Designing a minibinder against UPF0102 protein HND50_14805

The target was UPF0102 protein HND50_14805 from a Calditrichota bacterium.

Target sequence: MGNKTANQVLGKKGEQLAKKYLEQAGHNIIAENYRSGRSELDIISQKDSTVVVSEVKSFYSKPLGAAEFRVNKRKQQQIIKGVYGFLSENPKYEGQDVRLDVIVVDFSSYPANITHHQSAFYDDGDY

Starting binder: PSPEERKALFEESVLRIEAGGNALEIARYLRENHPEVFRGVLAVFEPGMTEEEAFAKLEAEEAAQ

Every structure and outcome below comes from prediction, not from measurement.

Trial 1. The binder replacements Ala43Gly and Glu51Arg were made together. Ala43, in helix 3, had rested against target Phe107, Tyr110 and Ala112, and Glu51, in helix 4, against Tyr110. Computed binding went down sharply, and no reliable complex emerged. Glycine may have removed a useful methyl group and loosened the helix, although the charge reversal could also have contributed.

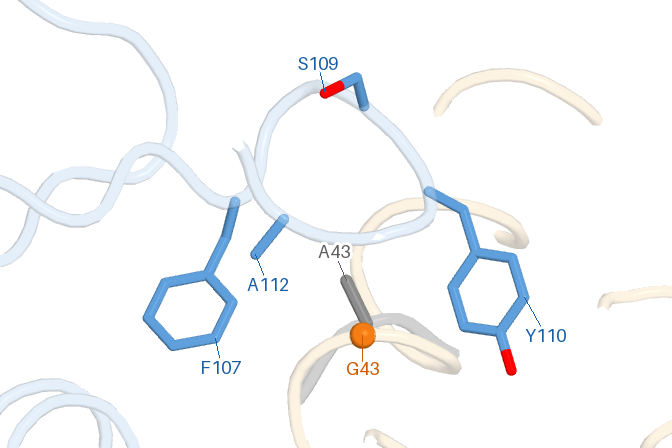
Ala43Gly beside target Phe107, Ser109, Tyr110 and Ala112, with the old side chain gray, the new one orange and target residues blue. Dashes in these pictures mark polar contacts in a single prediction; the text goes by what most predictions agree on, which may be fewer bonds.

Trial 2. Leu15Val changed a helix 1 residue touching target Thr5 and Ala6, while Ala43Gln changed the helix 3 alanine. Computed binding went far down, leaving the binder's placement uncertain. Valine may have been too short, or glutamine too bulky.

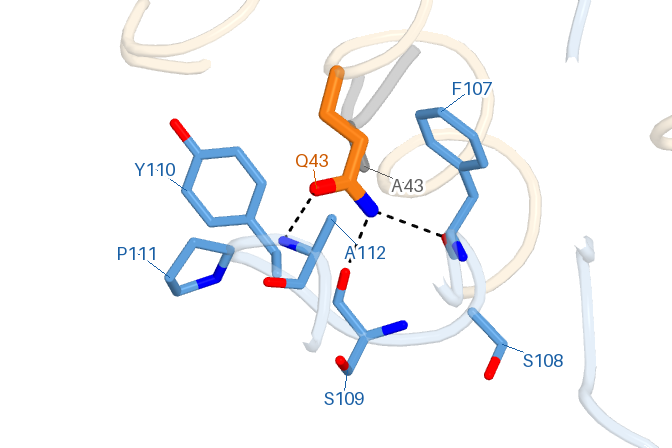
Ala43Gln beside target residues Phe107 through Ala112.

Trial 3. Phe45Met replaced a helix 3 ring that lay against target Lys13. Computed binding went down. Methionine made no consistent contact with the target, suggesting that the flat ring had better supported the lysine's long side chain.

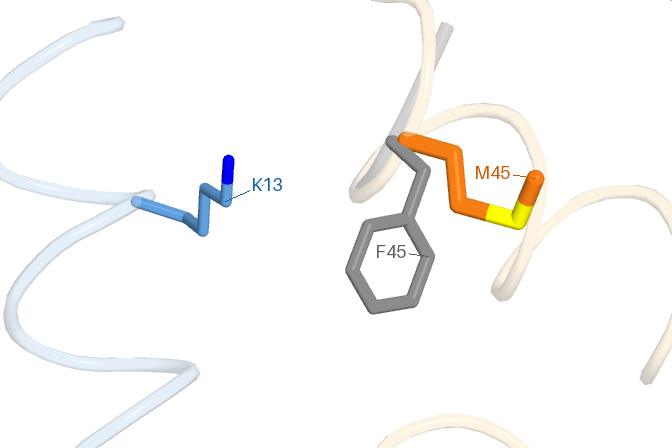
Phe45Met beside target Lys13.

Trial 4. Glu18Asp was combined with Glu46Arg. Glu18, in helix 1, had formed a salt bridge with target Lys4 and touched Val9, while Glu46, in a loop, had made a backbone hydrogen bond to target Tyr110. Computed binding went up, and this variant became the current lead. The new residues kept the same contacts, which left the gain unexplained.

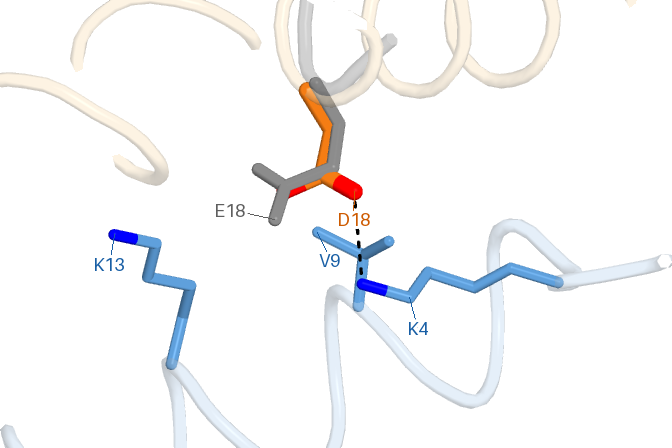
Glu18Asp near target Lys4, Val9 and Lys13.

Trial 5. Gly40Ser was paired with Leu58Met. Gly40, in helix 3, had only grazed target Tyr60 and Phe107, and Leu58, in helix 4, had no regular target partner. Computed binding went up, so both replacements entered the current lead. Ser40 leaned on Tyr60 and hydrogen-bonded to the Phe107 backbone, while Met58 stayed out of the interface. The serine contacts may have helped, but neither replacement was tested alone.

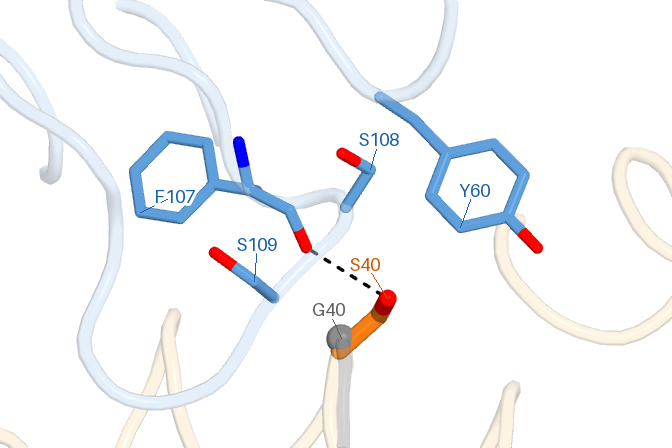
Gly40Ser near target Tyr60, Phe107, Ser108 and Ser109.

Trial 6. Phe10His altered a helix 1 residue touching target Leu10 and Tyr60, and Arg39Ile a helix 3 residue touching target Tyr110. Computed binding went down steeply, with no dependable binding arrangement. Polar histidine may have suited the hydrophobic patch poorly, and branched isoleucine may have been a poor substitute for a long, charged side chain.

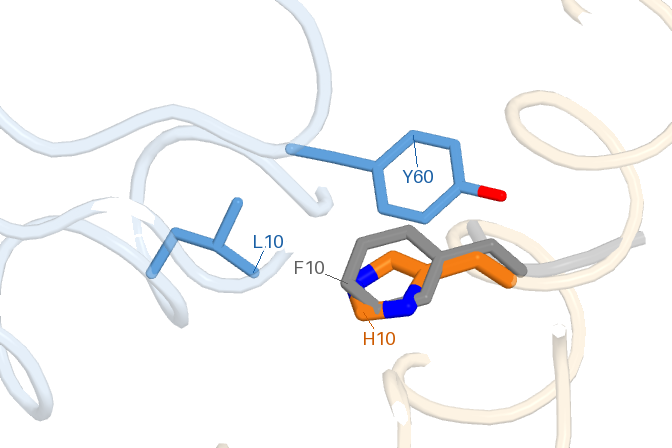
Phe10His near target Leu10 and Tyr60, with the variant laid onto the earlier design's pose.

Trial 7. Lys7Ser shortened a helix 1 side chain resting on target Tyr60, and Arg46Lys changed the loop residue bonded to target Tyr110. Computed binding stayed about level, and the current lead was retained. Ser7 scarcely reached Tyr60, so that contact appeared dispensable. Lys46 kept the backbone hydrogen bond.

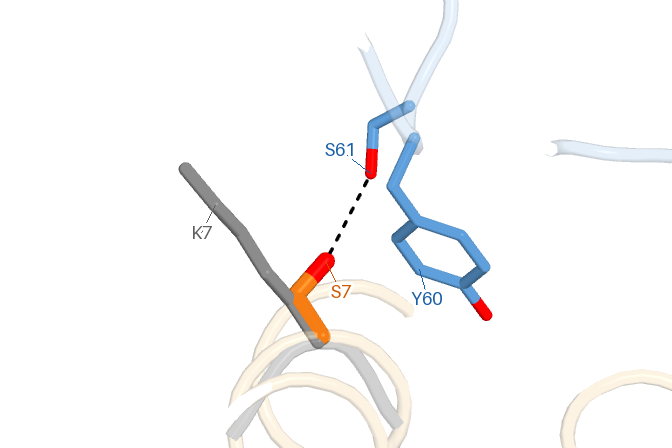
Lys7Ser near target Tyr60 and Ser61.

Trial 8. Phe38Leu replaced a helix 3 residue that had no persistent contact with the target. Computed binding went up, and Leu38 was carried into the current lead. Leucine also lacked a steady target partner, so the contacts offered no explanation. It may have adjusted the binder's internal packing.

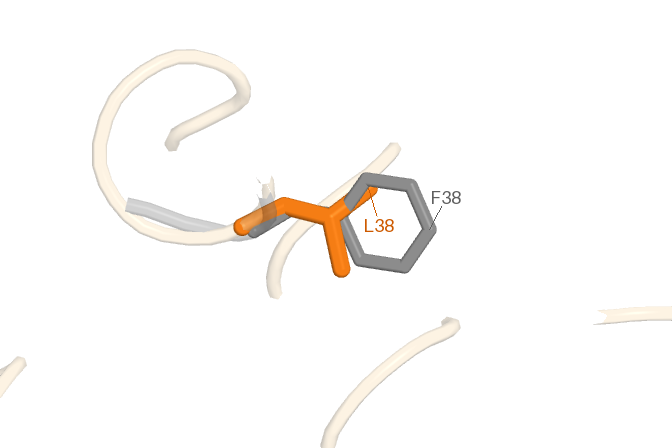
Phe38Leu, with no target residue close enough to be drawn.

Trial 9. Ala43Tyr enlarged the helix 3 residue that, in the current lead, sat against target Tyr110 and Ala112. Computed binding went down heavily, and the complex could not be modelled with confidence. This single replacement suggested that the site had too little room for an aromatic ring.

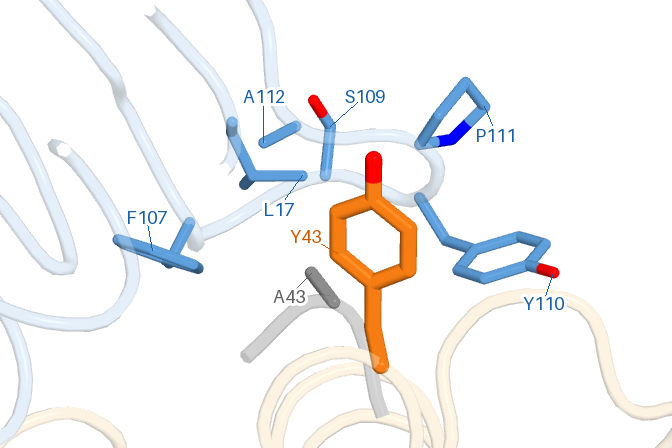
Ala43Tyr near target Leu17, Phe107, Ser109, Tyr110, Pro111 and Ala112.

Trial 10. Arg39Tyr and Leu42Arg changed two helix 3 residues that both lay against target Tyr110. The result was that computed binding went far down, without a credible pose. Exchanging a flexible chain for a ring, and a hydrophobic residue for a charged one, probably disturbed the surface receiving the tyrosine.

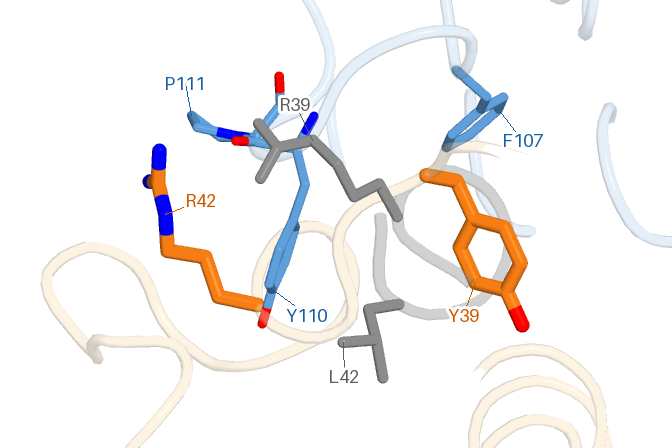
Arg39Tyr and Leu42Arg near target Phe107, Tyr110 and Pro111, with the variant laid onto the earlier design's pose.

Trial 11. Arg39His and Leu42Lys altered the same neighbours of target Tyr110. Computed binding went down sharply. The binder adopted a different pose, in which His39 formed side-chain and backbone hydrogen bonds with target Glu94 and Lys42 had no stable partner. The new bonds apparently could not compensate for leaving the original arrangement.

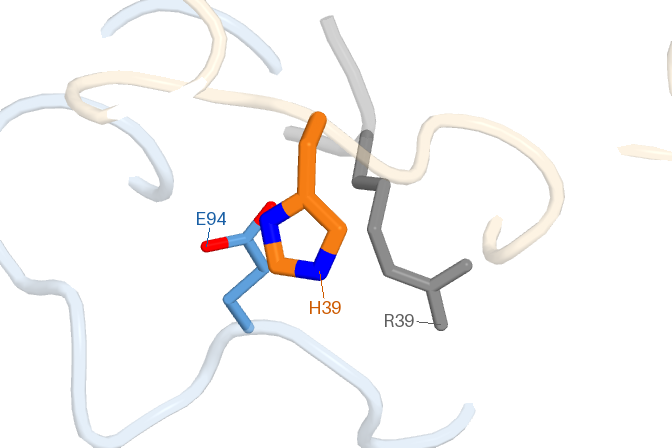
Arg39His near target Glu94, with the old binder laid onto the new pose.

Trial 12. Glu11Val replaced a helix 1 residue touching target Ala6. Computed binding went down. Valine still touched Ala6, so contacts did not explain the loss. Its weaker preference for helices, or the removal of a negative charge facing a lysine-rich target segment, may have mattered.

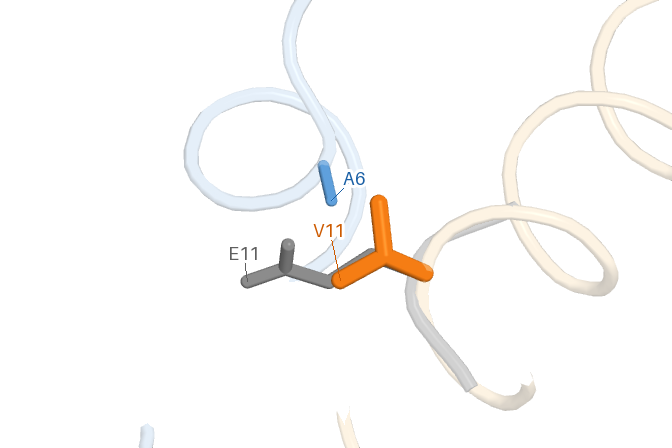
Glu11Val beside target Ala6.

Trial 13. Arg39Lys exchanged the helix 3 side chain lying against target Tyr110. Computed binding was essentially unchanged, and the current lead stood. Lysine preserved the contact, suggesting that a long, flexible, positive side chain sufficed without arginine's particular tip.

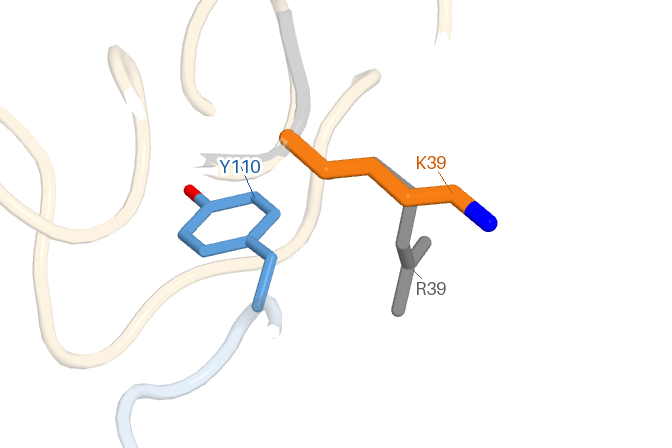
Arg39Lys beside target Tyr110.

Trial 14. Arg6Glu and Asp18Asn were both made in helix 1. Arg6 had brushed target Tyr60, and Asp18 had paired with target Lys4 and touched Val9. Computed binding went down greatly, and no trustworthy complex was found. Neutral asparagine could not form the salt bridge, a plausible cause, though the charge reversal at position 6 was not tested separately.

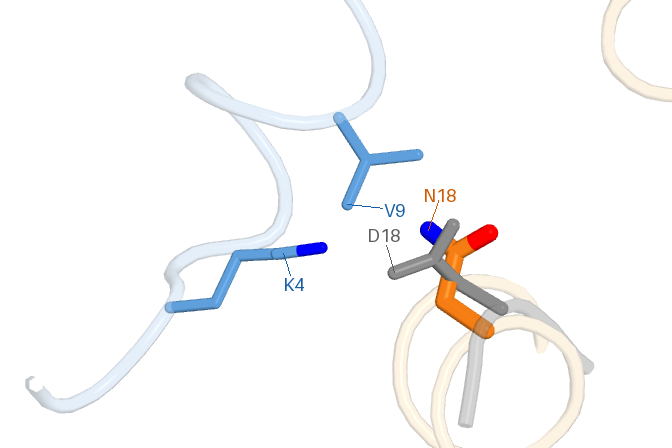
Asp18Asn near target Lys4 and Val9, with the variant laid onto the earlier design's pose.

Trial 15. Ser40Gly was combined with Arg46Lys. The helix 3 serine had engaged target Tyr60 and the Phe107 backbone, and the loop arginine had bonded to target Tyr110. Computed binding held roughly steady, so neither replacement was adopted. Gly40 made only glancing contact, while Lys46 retained the backbone bond. The serine's hydrogen bond therefore seemed nonessential, weakening the case that it explained trial 5.

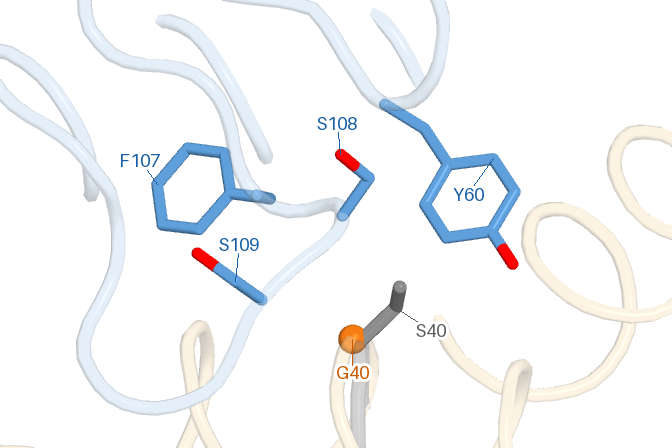
Ser40Gly near target Tyr60, Phe107, Ser108 and Ser109.

Trial 16. Leu42Ile and Ala43Ser changed adjacent helix 3 residues, both touching target Tyr110, with Ala43 also touching Ala112. Computed binding went down. Those contacts survived, and Ser43 added a hydrogen bond to the target's Ser109 backbone. Binder Arg39 and Arg46 lost their hold on Tyr110, however, while binder Thr50 gained a backbone bond to it. Target Leu10 exchanged binder Val14 for Val44. Even these modest replacements seemed to shift the fit unfavorably.

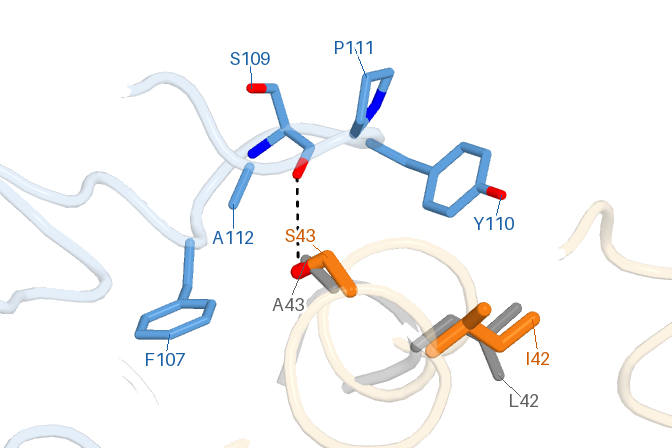
Leu42Ile and Ala43Ser near target Phe107, Ser109, Tyr110, Pro111 and Ala112.

Trial 17. Phe10Ile replaced the helix 1 ring touching target Leu10 and Tyr60, and Arg39Val shortened the helix 3 neighbour of target Tyr110. Computed binding went down by a wide margin. Ile10 kept Tyr60 but lost Leu10, and Val39 touched target Ser109 and Tyr110. Elsewhere in the binder, Val44 replaced Val14 against Leu10, and Glu11 gained packing and a hydrogen bond with Tyr60 as Ser40 lost that contact. The smaller side chains probably allowed a poorer seating.

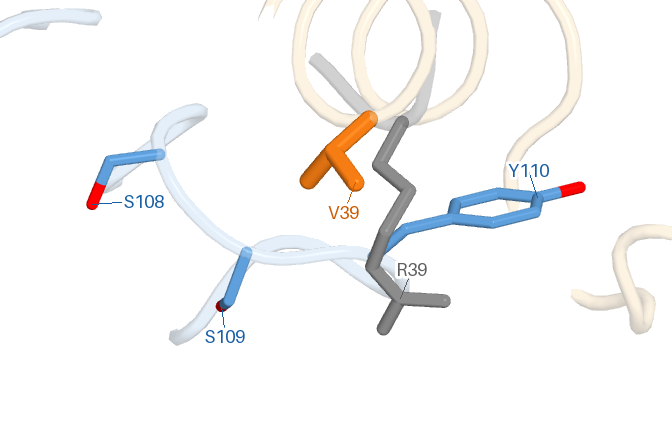
Arg39Val near target Ser108, Ser109 and Tyr110.

Trial 18. Leu42Met and Ala43His altered the helix 3 pair facing target Tyr110 and, for Ala43, Ala112. Computed binding went far down, and the binder's position became uncertain. Crowding by histidine would agree with the result for tyrosine at position 43, although methionine may have contributed.

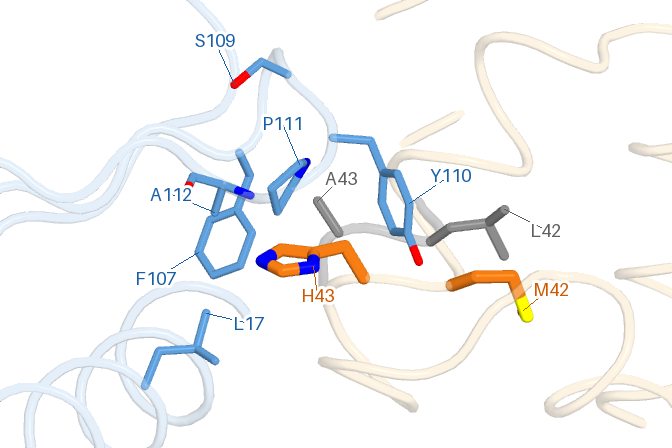
Leu42Met and Ala43His near target Leu17, Phe107, Ser109, Tyr110, Pro111 and Ala112.

Trial 19. Asp18Glu lengthened the helix 1 partner of target Lys4 and Val9, while Val44Asp changed a helix 3 residue touching target Lys13 and Phe107. Computed binding went down steeply, with no convincing complex. Glutamate had formed the salt bridge in the starting binder, so the likelier cause was placing aspartate's charge against Phe107 and the hydrocarbon part of Lys13.

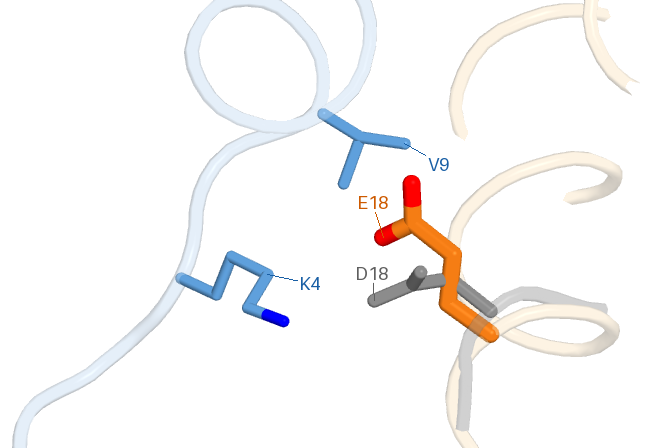
Asp18Glu near target Lys4 and Val9, with the variant laid onto the earlier design's pose.

The best design was the lead from trial 8, carrying Glu18Asp, Phe38Leu, Gly40Ser, Glu46Arg and Leu58Met. Its computed binding was far above that of the starting binder, and its interface was predicted with confidence.

Final binder: PSPEERKALFEESVLRIDAGGNALEIARYLRENHPEVLRSVLAVFRPGMTEEEAFAKMEAEEAAQ

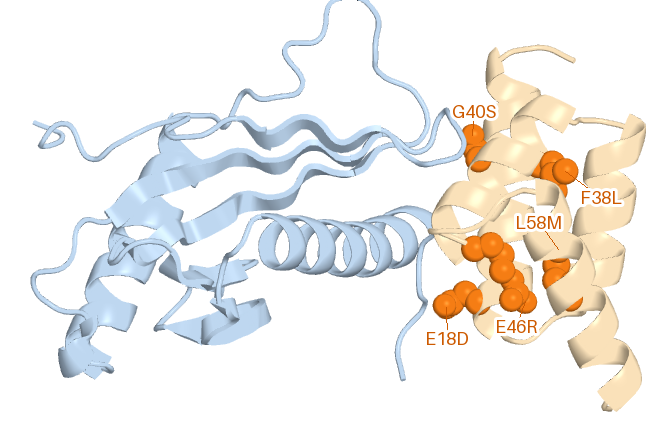
The final complex, with the target pale blue, the binder pale orange and side chains differing from the start shown as orange spheres.

Against this target, the predictions favored an interface carried by binder helices 1 and 3 and the following loop, although paired replacements left several preferences tentative. In helix 1, they favored Phe10 against target Leu10 and Tyr60, Glu11 and Leu15 near target Ala6, and an acid at position 18 for target Lys4. Around target Tyr110, they favored arginine or lysine at binder position 39, leucine at 42 and alanine at 43, with backbone hydrogen bonds from the loop. Hydrophobic Val44 and aromatic Phe45 suited target Lys13, with Val44 also covering target Phe107. Binder positions 7, 40 and 46 appeared more tolerant, and leucine was preferred to phenylalanine at 38, outside the interface. The predictions argued against glycine or anything larger than alanine at 43, rings or branched side chains at 39, charges at 42 or 44, and removal of the ring at 10 or 45 or the acid at 11 or 18.